A helical minibinder against a RusA family endodeoxyribonuclease

The starting design is a 94-residue minibinder that lays two helices against a RusA family crossover junction endodeoxyribonuclease from Eubacteriales. All structures and effects on binding described here are computed rather than measured.

Target: MYKIKKIILVIDNKTLAAYEKYYFLKHPKATKNPIKNPYHESINTWMIMKRPIMNHLKRQWKDFIVWFIENQGYTNLHIEKCDMKFITYYKTARKHDIDNSCPKFILDGLSESGLIVDDDSSHITSLTMECYVDKSNPRTEIEILASK

Starting design: MTEKERQRREDLDAIAHYYEVFVEGSKRQIERFRRELREAERRLLEAIRSGASPEEVREAIEDVDQADADLEDEQEILENRLRFALRFYEEAMA

This is the structural model for those sequences.
Amino acid sequence: MYKIKKIILVIDNKTLAAYEKYYFLKHPKATKNPIKNPYHESINTWMIMKRPIMNHLKRQWKDFIVWFIENQGYTNLHIEKCDMKFITYYKTARKHDIDNSCPKFILDGLSESGLIVDDDSSHITSLTMECYVDKSNPRTEIEILASK
Amino acid sequence: MTEKERQRREDLDAIAHYYEVFVEGSKRQIERFRRELREAERRLLEAIRSGASPEEVREAIEDVDQADADLEDEQEILENRLRFALRFYEEAMA
Repeated sequence: MYKIKKIILVIDNKTLAAYEKYYFLKHPKATKNPIKNPYHESINTWMIMKRPIMNHLKRQWKDFIVWFIENQGYTNLHIEKCDMKFITYYKTARKHDIDNSCPKFILDGLSESGLIVDDDSSHITSLTMECYVDKSNPRTEIEILASK
Repeated sequence: MTEKERQRREDLDAIAHYYEVFVEGSKRQIERFRRELREAERRLLEAIRSGASPEEVREAIEDVDQADADLEDEQEILENRLRFALRFYEEAMA
């Protein structure tokens, strides 16, 4: 019998600053972090991108999430079943339709990192999205409740 | 046409589309927020000139601050989109 395990991940501006240092080490000619916000791009934005641009954005987020999970020490946990909650705190009130917060690229990164086995419905039983405003501390919080 | 030439053409088309939709979209939103900021500023000035209560003036100041924050956020979005497009172009042309 599995015990329920709760993992809380926070992506905030401190996370972005840490990734920037790692990113410059890997890309010594770069001057700026490719991840500009501590939250996922809106579905209305990435779904209408042409494939090369969308794939580029997807790769940027996947690489960031893989680094983030590795930095948290959660690589290769291979959680087989979980419920997830994504809570997005936006900088301003004008940018949060809750369904636009779908974290597709983050989920791909969680799978790539080995935190979860895969992001399909047989492995993620429920996905809840919440949106709030926090001007002083924009961020994404990810709650993972491993069932079984 | 070689596969490399086809890929580069596809990348350039994608960048052009991104600019036309997302960068220009942000520019249009900036103009909208500038109008909203000017309107909020006009209302604050009217409240002051009419001798509105300190509470009413404070609320009008808060409206100006909110409109300014919306404008600043969209300006940051435009900057990020331009930088993203430039970085993608540099990688496509490498």

Binder helix 1 sets E10, A14, H17, Y18 and F22 against the target stretch from T45 to I53, while its F33 reaches target R94. On helix 2, D73 and E76 meet target T92 and K91, N80 and R83 lie against target K36, and F84, F88 and E91 gather around target H56. Each design mutates the reference, meaning the best design so far, and is compared with it.

Design 1. A14E replaces a helix 1 alanine that nestles against target K50, P52 and I53. The mutation is predicted to be deleterious, and the starting design remains the reference. The variant cannot be placed reliably on the target, but glutamate is probably too large and polar for this close fit.

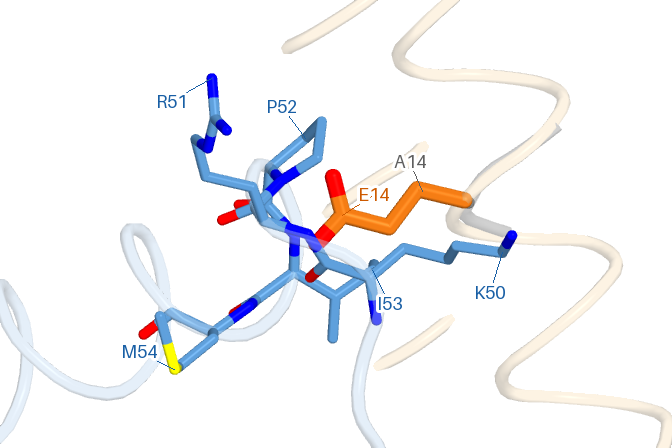
A14E laid onto the earlier design's pose, with the old side chain in gray, the new one in orange and target residues K50 to M54 in blue. These views use one predicted model apiece and draw its polar contacts as dashes; a bond that most other predictions lack is treated as absent in the text.

Design 2. R87H changes a helix 2 arginine that only grazes target Y23 and Q60. It is predicted to be beneficial, and this design becomes the reference. Histidine hydrogen-bonds to target Y23 and H56 and rests against P34 and Q60, which suggests that a shorter polar side chain suits the spacing of these partners.

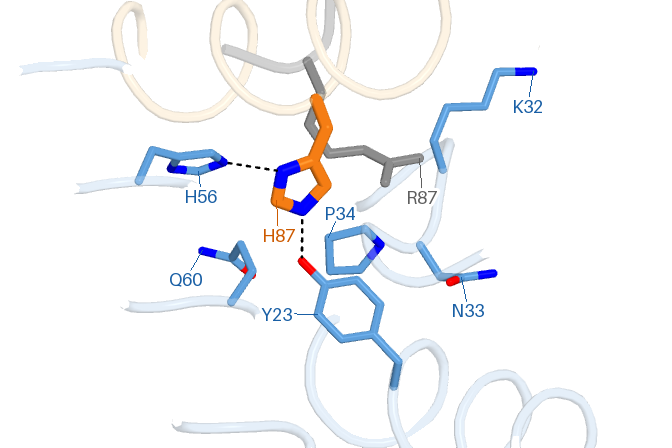
R87H with target Y23, P34, H56 and Q60.

Design 3. D70E lengthens an acidic helix 2 side chain that lies against target R94. The predicted effect is neutral, so D70 stays. Glutamate makes only glancing contact with target T92, A93 and R94, and its extra reach appears to add nothing.

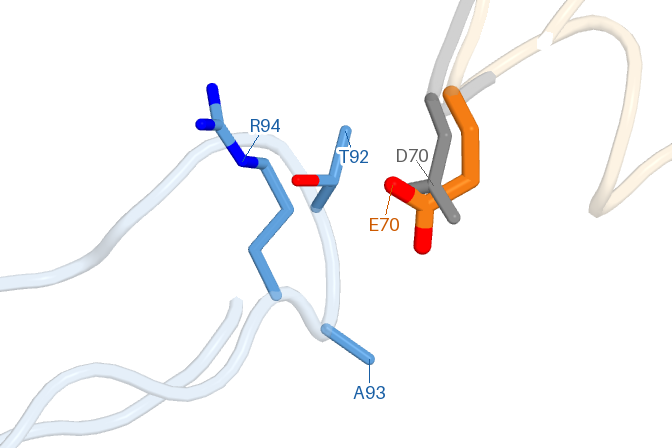
D70E beside target T92, A93 and R94.

Design 4. E91V removes the charge from a residue near the end of helix 2 that leans on target H56. This is predicted to be neutral and is not kept. Valine also touches H56, and binder Y18 picks up target M49. The contact with H56 does not seem to require an acid.

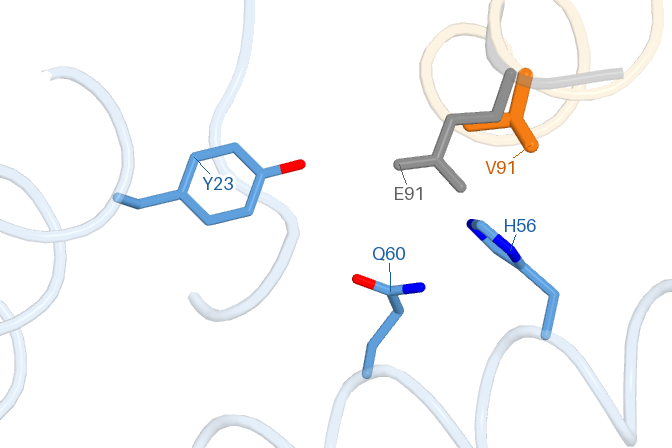
E91V with target Y23, H56 and Q60.

Design 5. F22Q puts an amide in place of the helix 1 ring that covers target T45, I48 and M49. The change is predicted to be strongly deleterious, and F22 is retained. No dependable bound arrangement emerges. Glutamine is presumably a poor substitute for a broad aromatic face on this largely nonpolar patch.

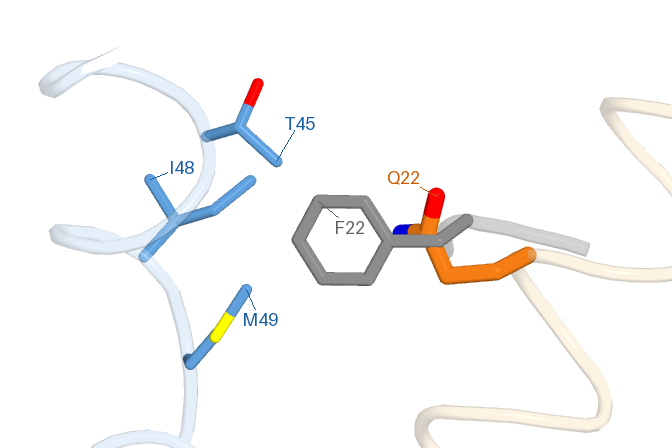
F22Q with target T45, I48 and M49.

Design 6. F33D exchanges the helix 1 phenylalanine resting on target R94 for a small acid. Predicted to be beneficial, it joins H87 in the reference. D33 forms a salt bridge with R94, so an opposite charge seems to serve this arginine better than a ring does. Elsewhere, binder D13 gains a salt bridge with target K50 and binder D70 a backbone hydrogen bond to target R94, and both may contribute.

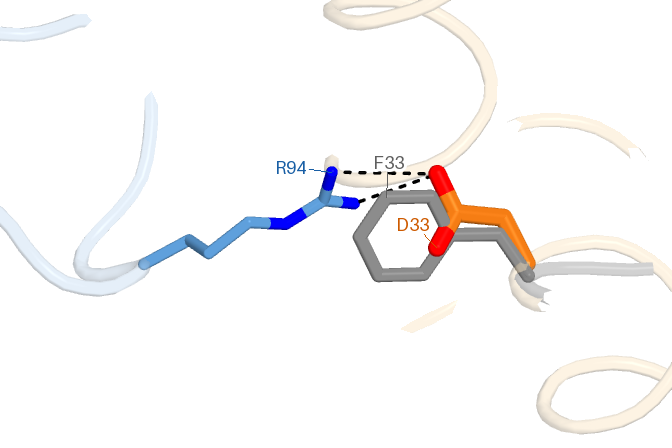
F33D beside target R94.

Design 7. D13Q replaces the helix 1 aspartate now paired with target K50 by a longer, uncharged residue. The prediction is strongly deleterious, and the reference stands. The variant has no trustworthy placement on the target, so loss of the charge pair is a likely but unconfirmed cause.

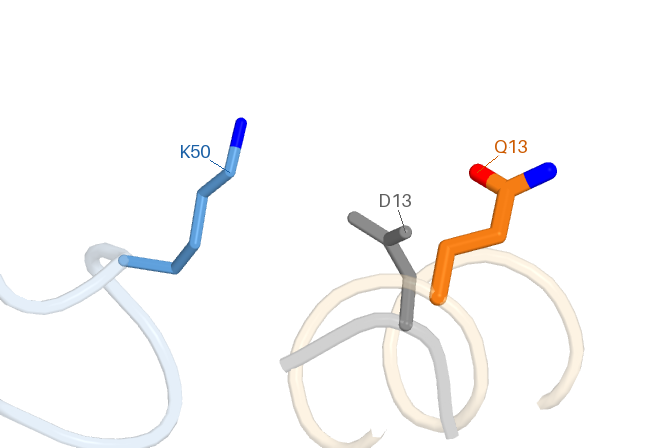
D13Q beside target K50.

Design 8. D13N neutralizes the same partner of target K50 while preserving its size. It is predicted to be deleterious, and D13 stays. Asparagine holds no lasting contact with the target, and binder H87 loses target Q60, although binder E91 gains a hydrogen bond to target H56. Both amides fall short, which points to the negative charge as the useful feature here.

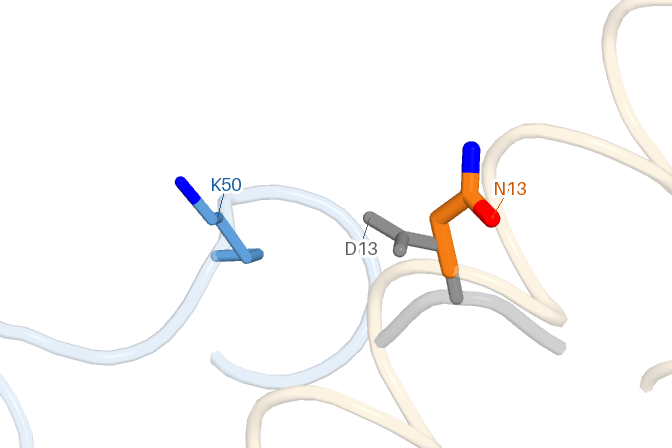
D13N beside target K50.

Design 9. H87N alters the histidine that hydrogen-bonds to target Y23 and H56 and touches P34 and Q60. The mutation is predicted to be beneficial, and the reference now carries F33D/R87N relative to the start. Asparagine keeps these contacts except Q60 and adds a hydrogen bond to the backbone of target K32, so its compact amide probably fits the site more exactly. Binder E90 also bonds to the backbone of target T31, and binder E10 and R83 gain target P52 and N33 respectively, while binder A14 loses target I53.

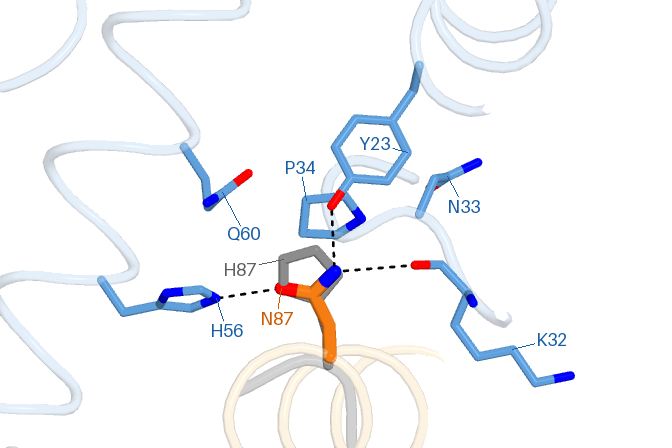
H87N with target Y23, K32, P34 and H56.

Design 10. A85V enlarges a helix 2 alanine that has no consistent contact with the target. It is predicted to be strongly deleterious and is dropped. Valine does not engage the target either, but binder N87 loses its hold on target Y23, K32 and P34. Meanwhile binder A14 and I15 meet target I53, and binder N80 meets target K36. The effect looks indirect: a β-branched residue, less suited to a helix than alanine, may shift how the binder's helices sit.

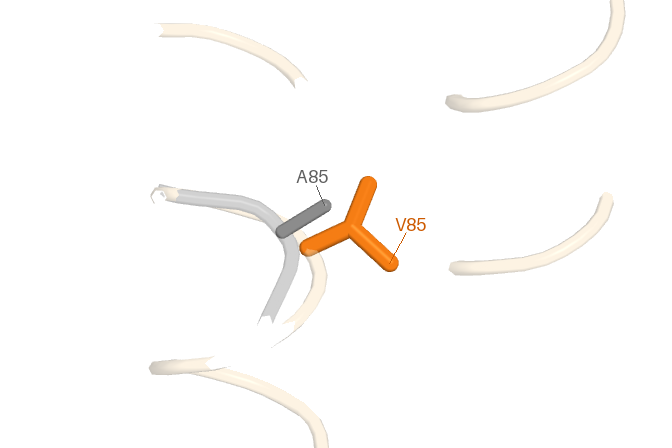
A85V, with no target residue near enough to be drawn.

Design 11. N87E puts a longer, acidic residue where asparagine touches target P34 and bonds to Y23, H56 and the K32 backbone. A strongly deleterious effect is predicted, so N87 remains. Glutamate trades that network for a salt bridge with target K36. Binder N80 also gains K36, but binder D70, R83 and L86 lose contacts with target T92, N33 and K32 respectively. A carboxylate cannot donate hydrogen bonds as an amide does, and the new charge pair apparently fails to compensate.

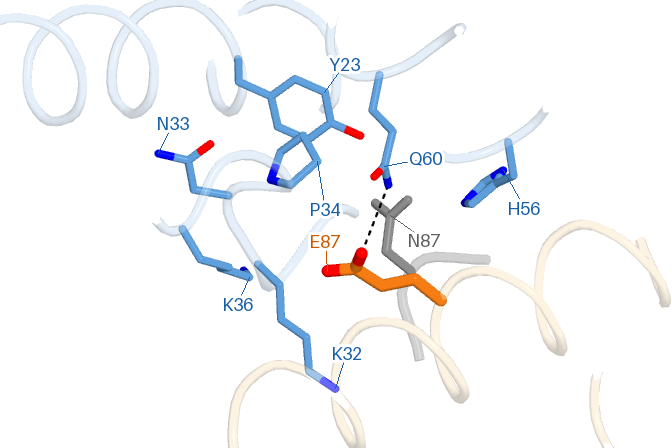
N87E with target Y23, K32, P34, K36 and H56.

Design 12. Q66L places a hydrophobic residue on helix 2 where glutamine just brushes target A93. The outcome is predicted to be neutral, leaving the reference unchanged. Leucine finds no stable partner on the target, consistent with a position at the fringe of the interface.

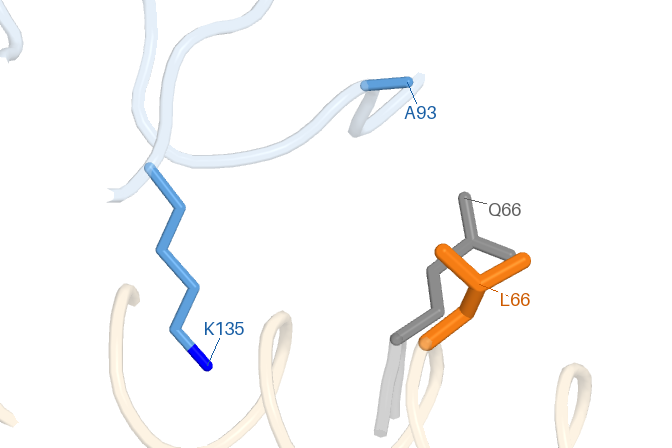
Q66L with target A93 and K135.

Design 13. R83D reverses the charge of a helix 2 residue lying along target K32, N33 and K36. The reversal is predicted to be beneficial and enters the reference. Aspartate stays against K32 and forms salt bridges with both lysines, probably turning repulsion into attraction. Binder N80 gains contact with target K36, while binder E91 gives up its hydrogen bond to target H56.

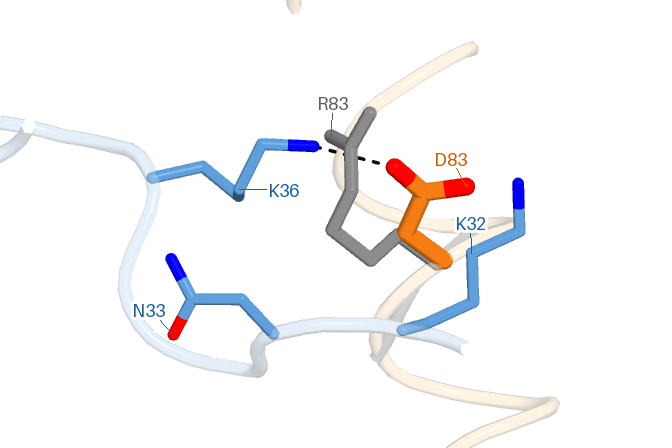
R83D with target K32, N33 and K36.

Design 14. E91D shortens the glutamate that, in the current reference, forms a salt bridge with target R59. It is predicted to be neutral, and E91 is kept. Aspartate preserves the bridge and touches target H56. Taken with the earlier valine, this suggests a tolerant position.

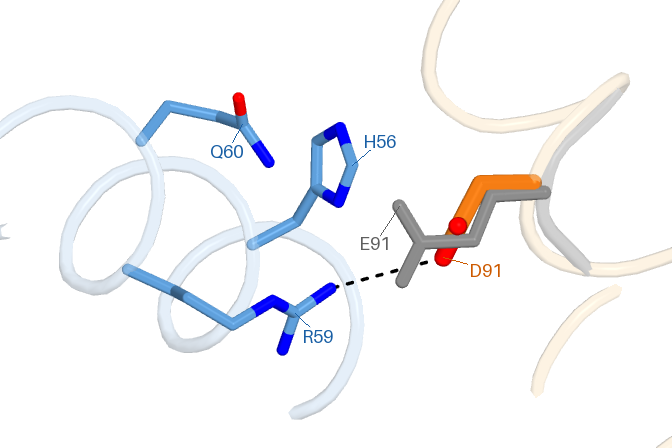
E91D with target H56, R59 and Q60.

Design 15. E10Q removes the charge from a helix 1 residue resting against target P52. The prediction is neutral, and the mutation is not carried forward. Glutamine only skims the proline, so neither the charge nor this contact seems to matter much.

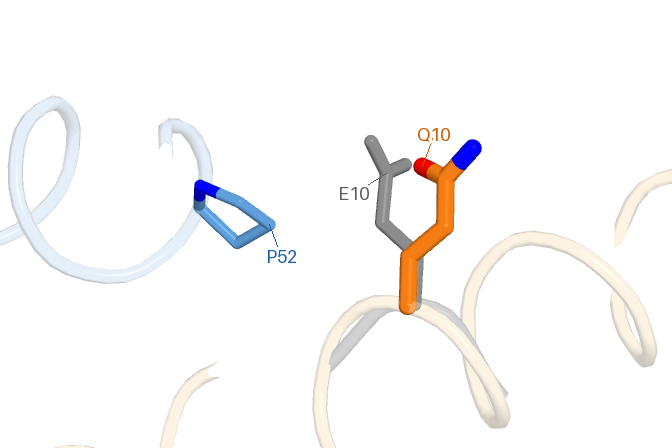
E10Q beside target P52.

The best design overall is design 13, which carries F33D/R83D/R87N. Together these mutations are predicted to be strongly beneficial relative to the start, and the interface is modelled with confidence.

Final design: MTEKERQRREDLDAIAHYYEVFVEGSKRQIERDRRELREAERRLLEAIRSGASPEEVREAIEDVDQADADLEDEQEILENRLDFALNFYEEAMA

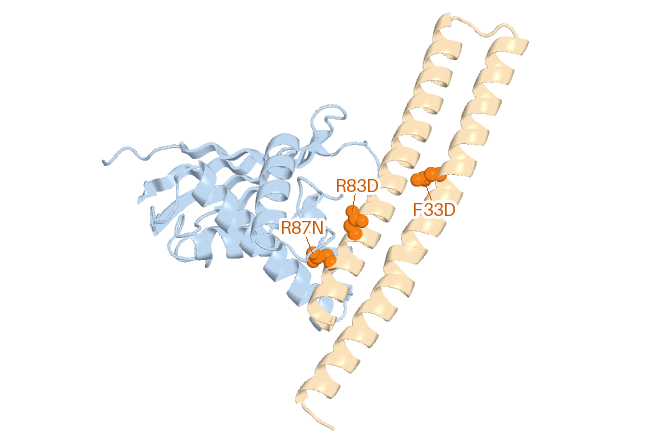
The whole final complex, with the target in pale blue, the binder in pale orange and the side chains that differ from the start as orange spheres.

Against this target, the predictions favor acidic side chains facing its basic loops: binder D13 at target K50, D33 at target R94, and D83 at target K32 and K36. Binder position 87 instead prefers a compact hydrogen-bonding residue for target Y23 and H56, with asparagine the best of those tried. The nonpolar stretch of the target is best served by keeping binder F22 on T45, I48 and M49 and the small binder A14 against P52. Binder Y18, F84 and F88 add further packing in the model, although no design tests them.

The predictions argue against amides at binder positions 13 and 22, glutamate at 14 or 87, and arginine at 83 or 87. They also favor leaving binder A85 small, even though it has no steady target partner. Binder positions 10, 66, 70 and 91 tolerate the mutations tried without predicted gain. Added negative charge is expected to help where it meets a target lysine or arginine without disturbing close packing or a hydrogen-bond network.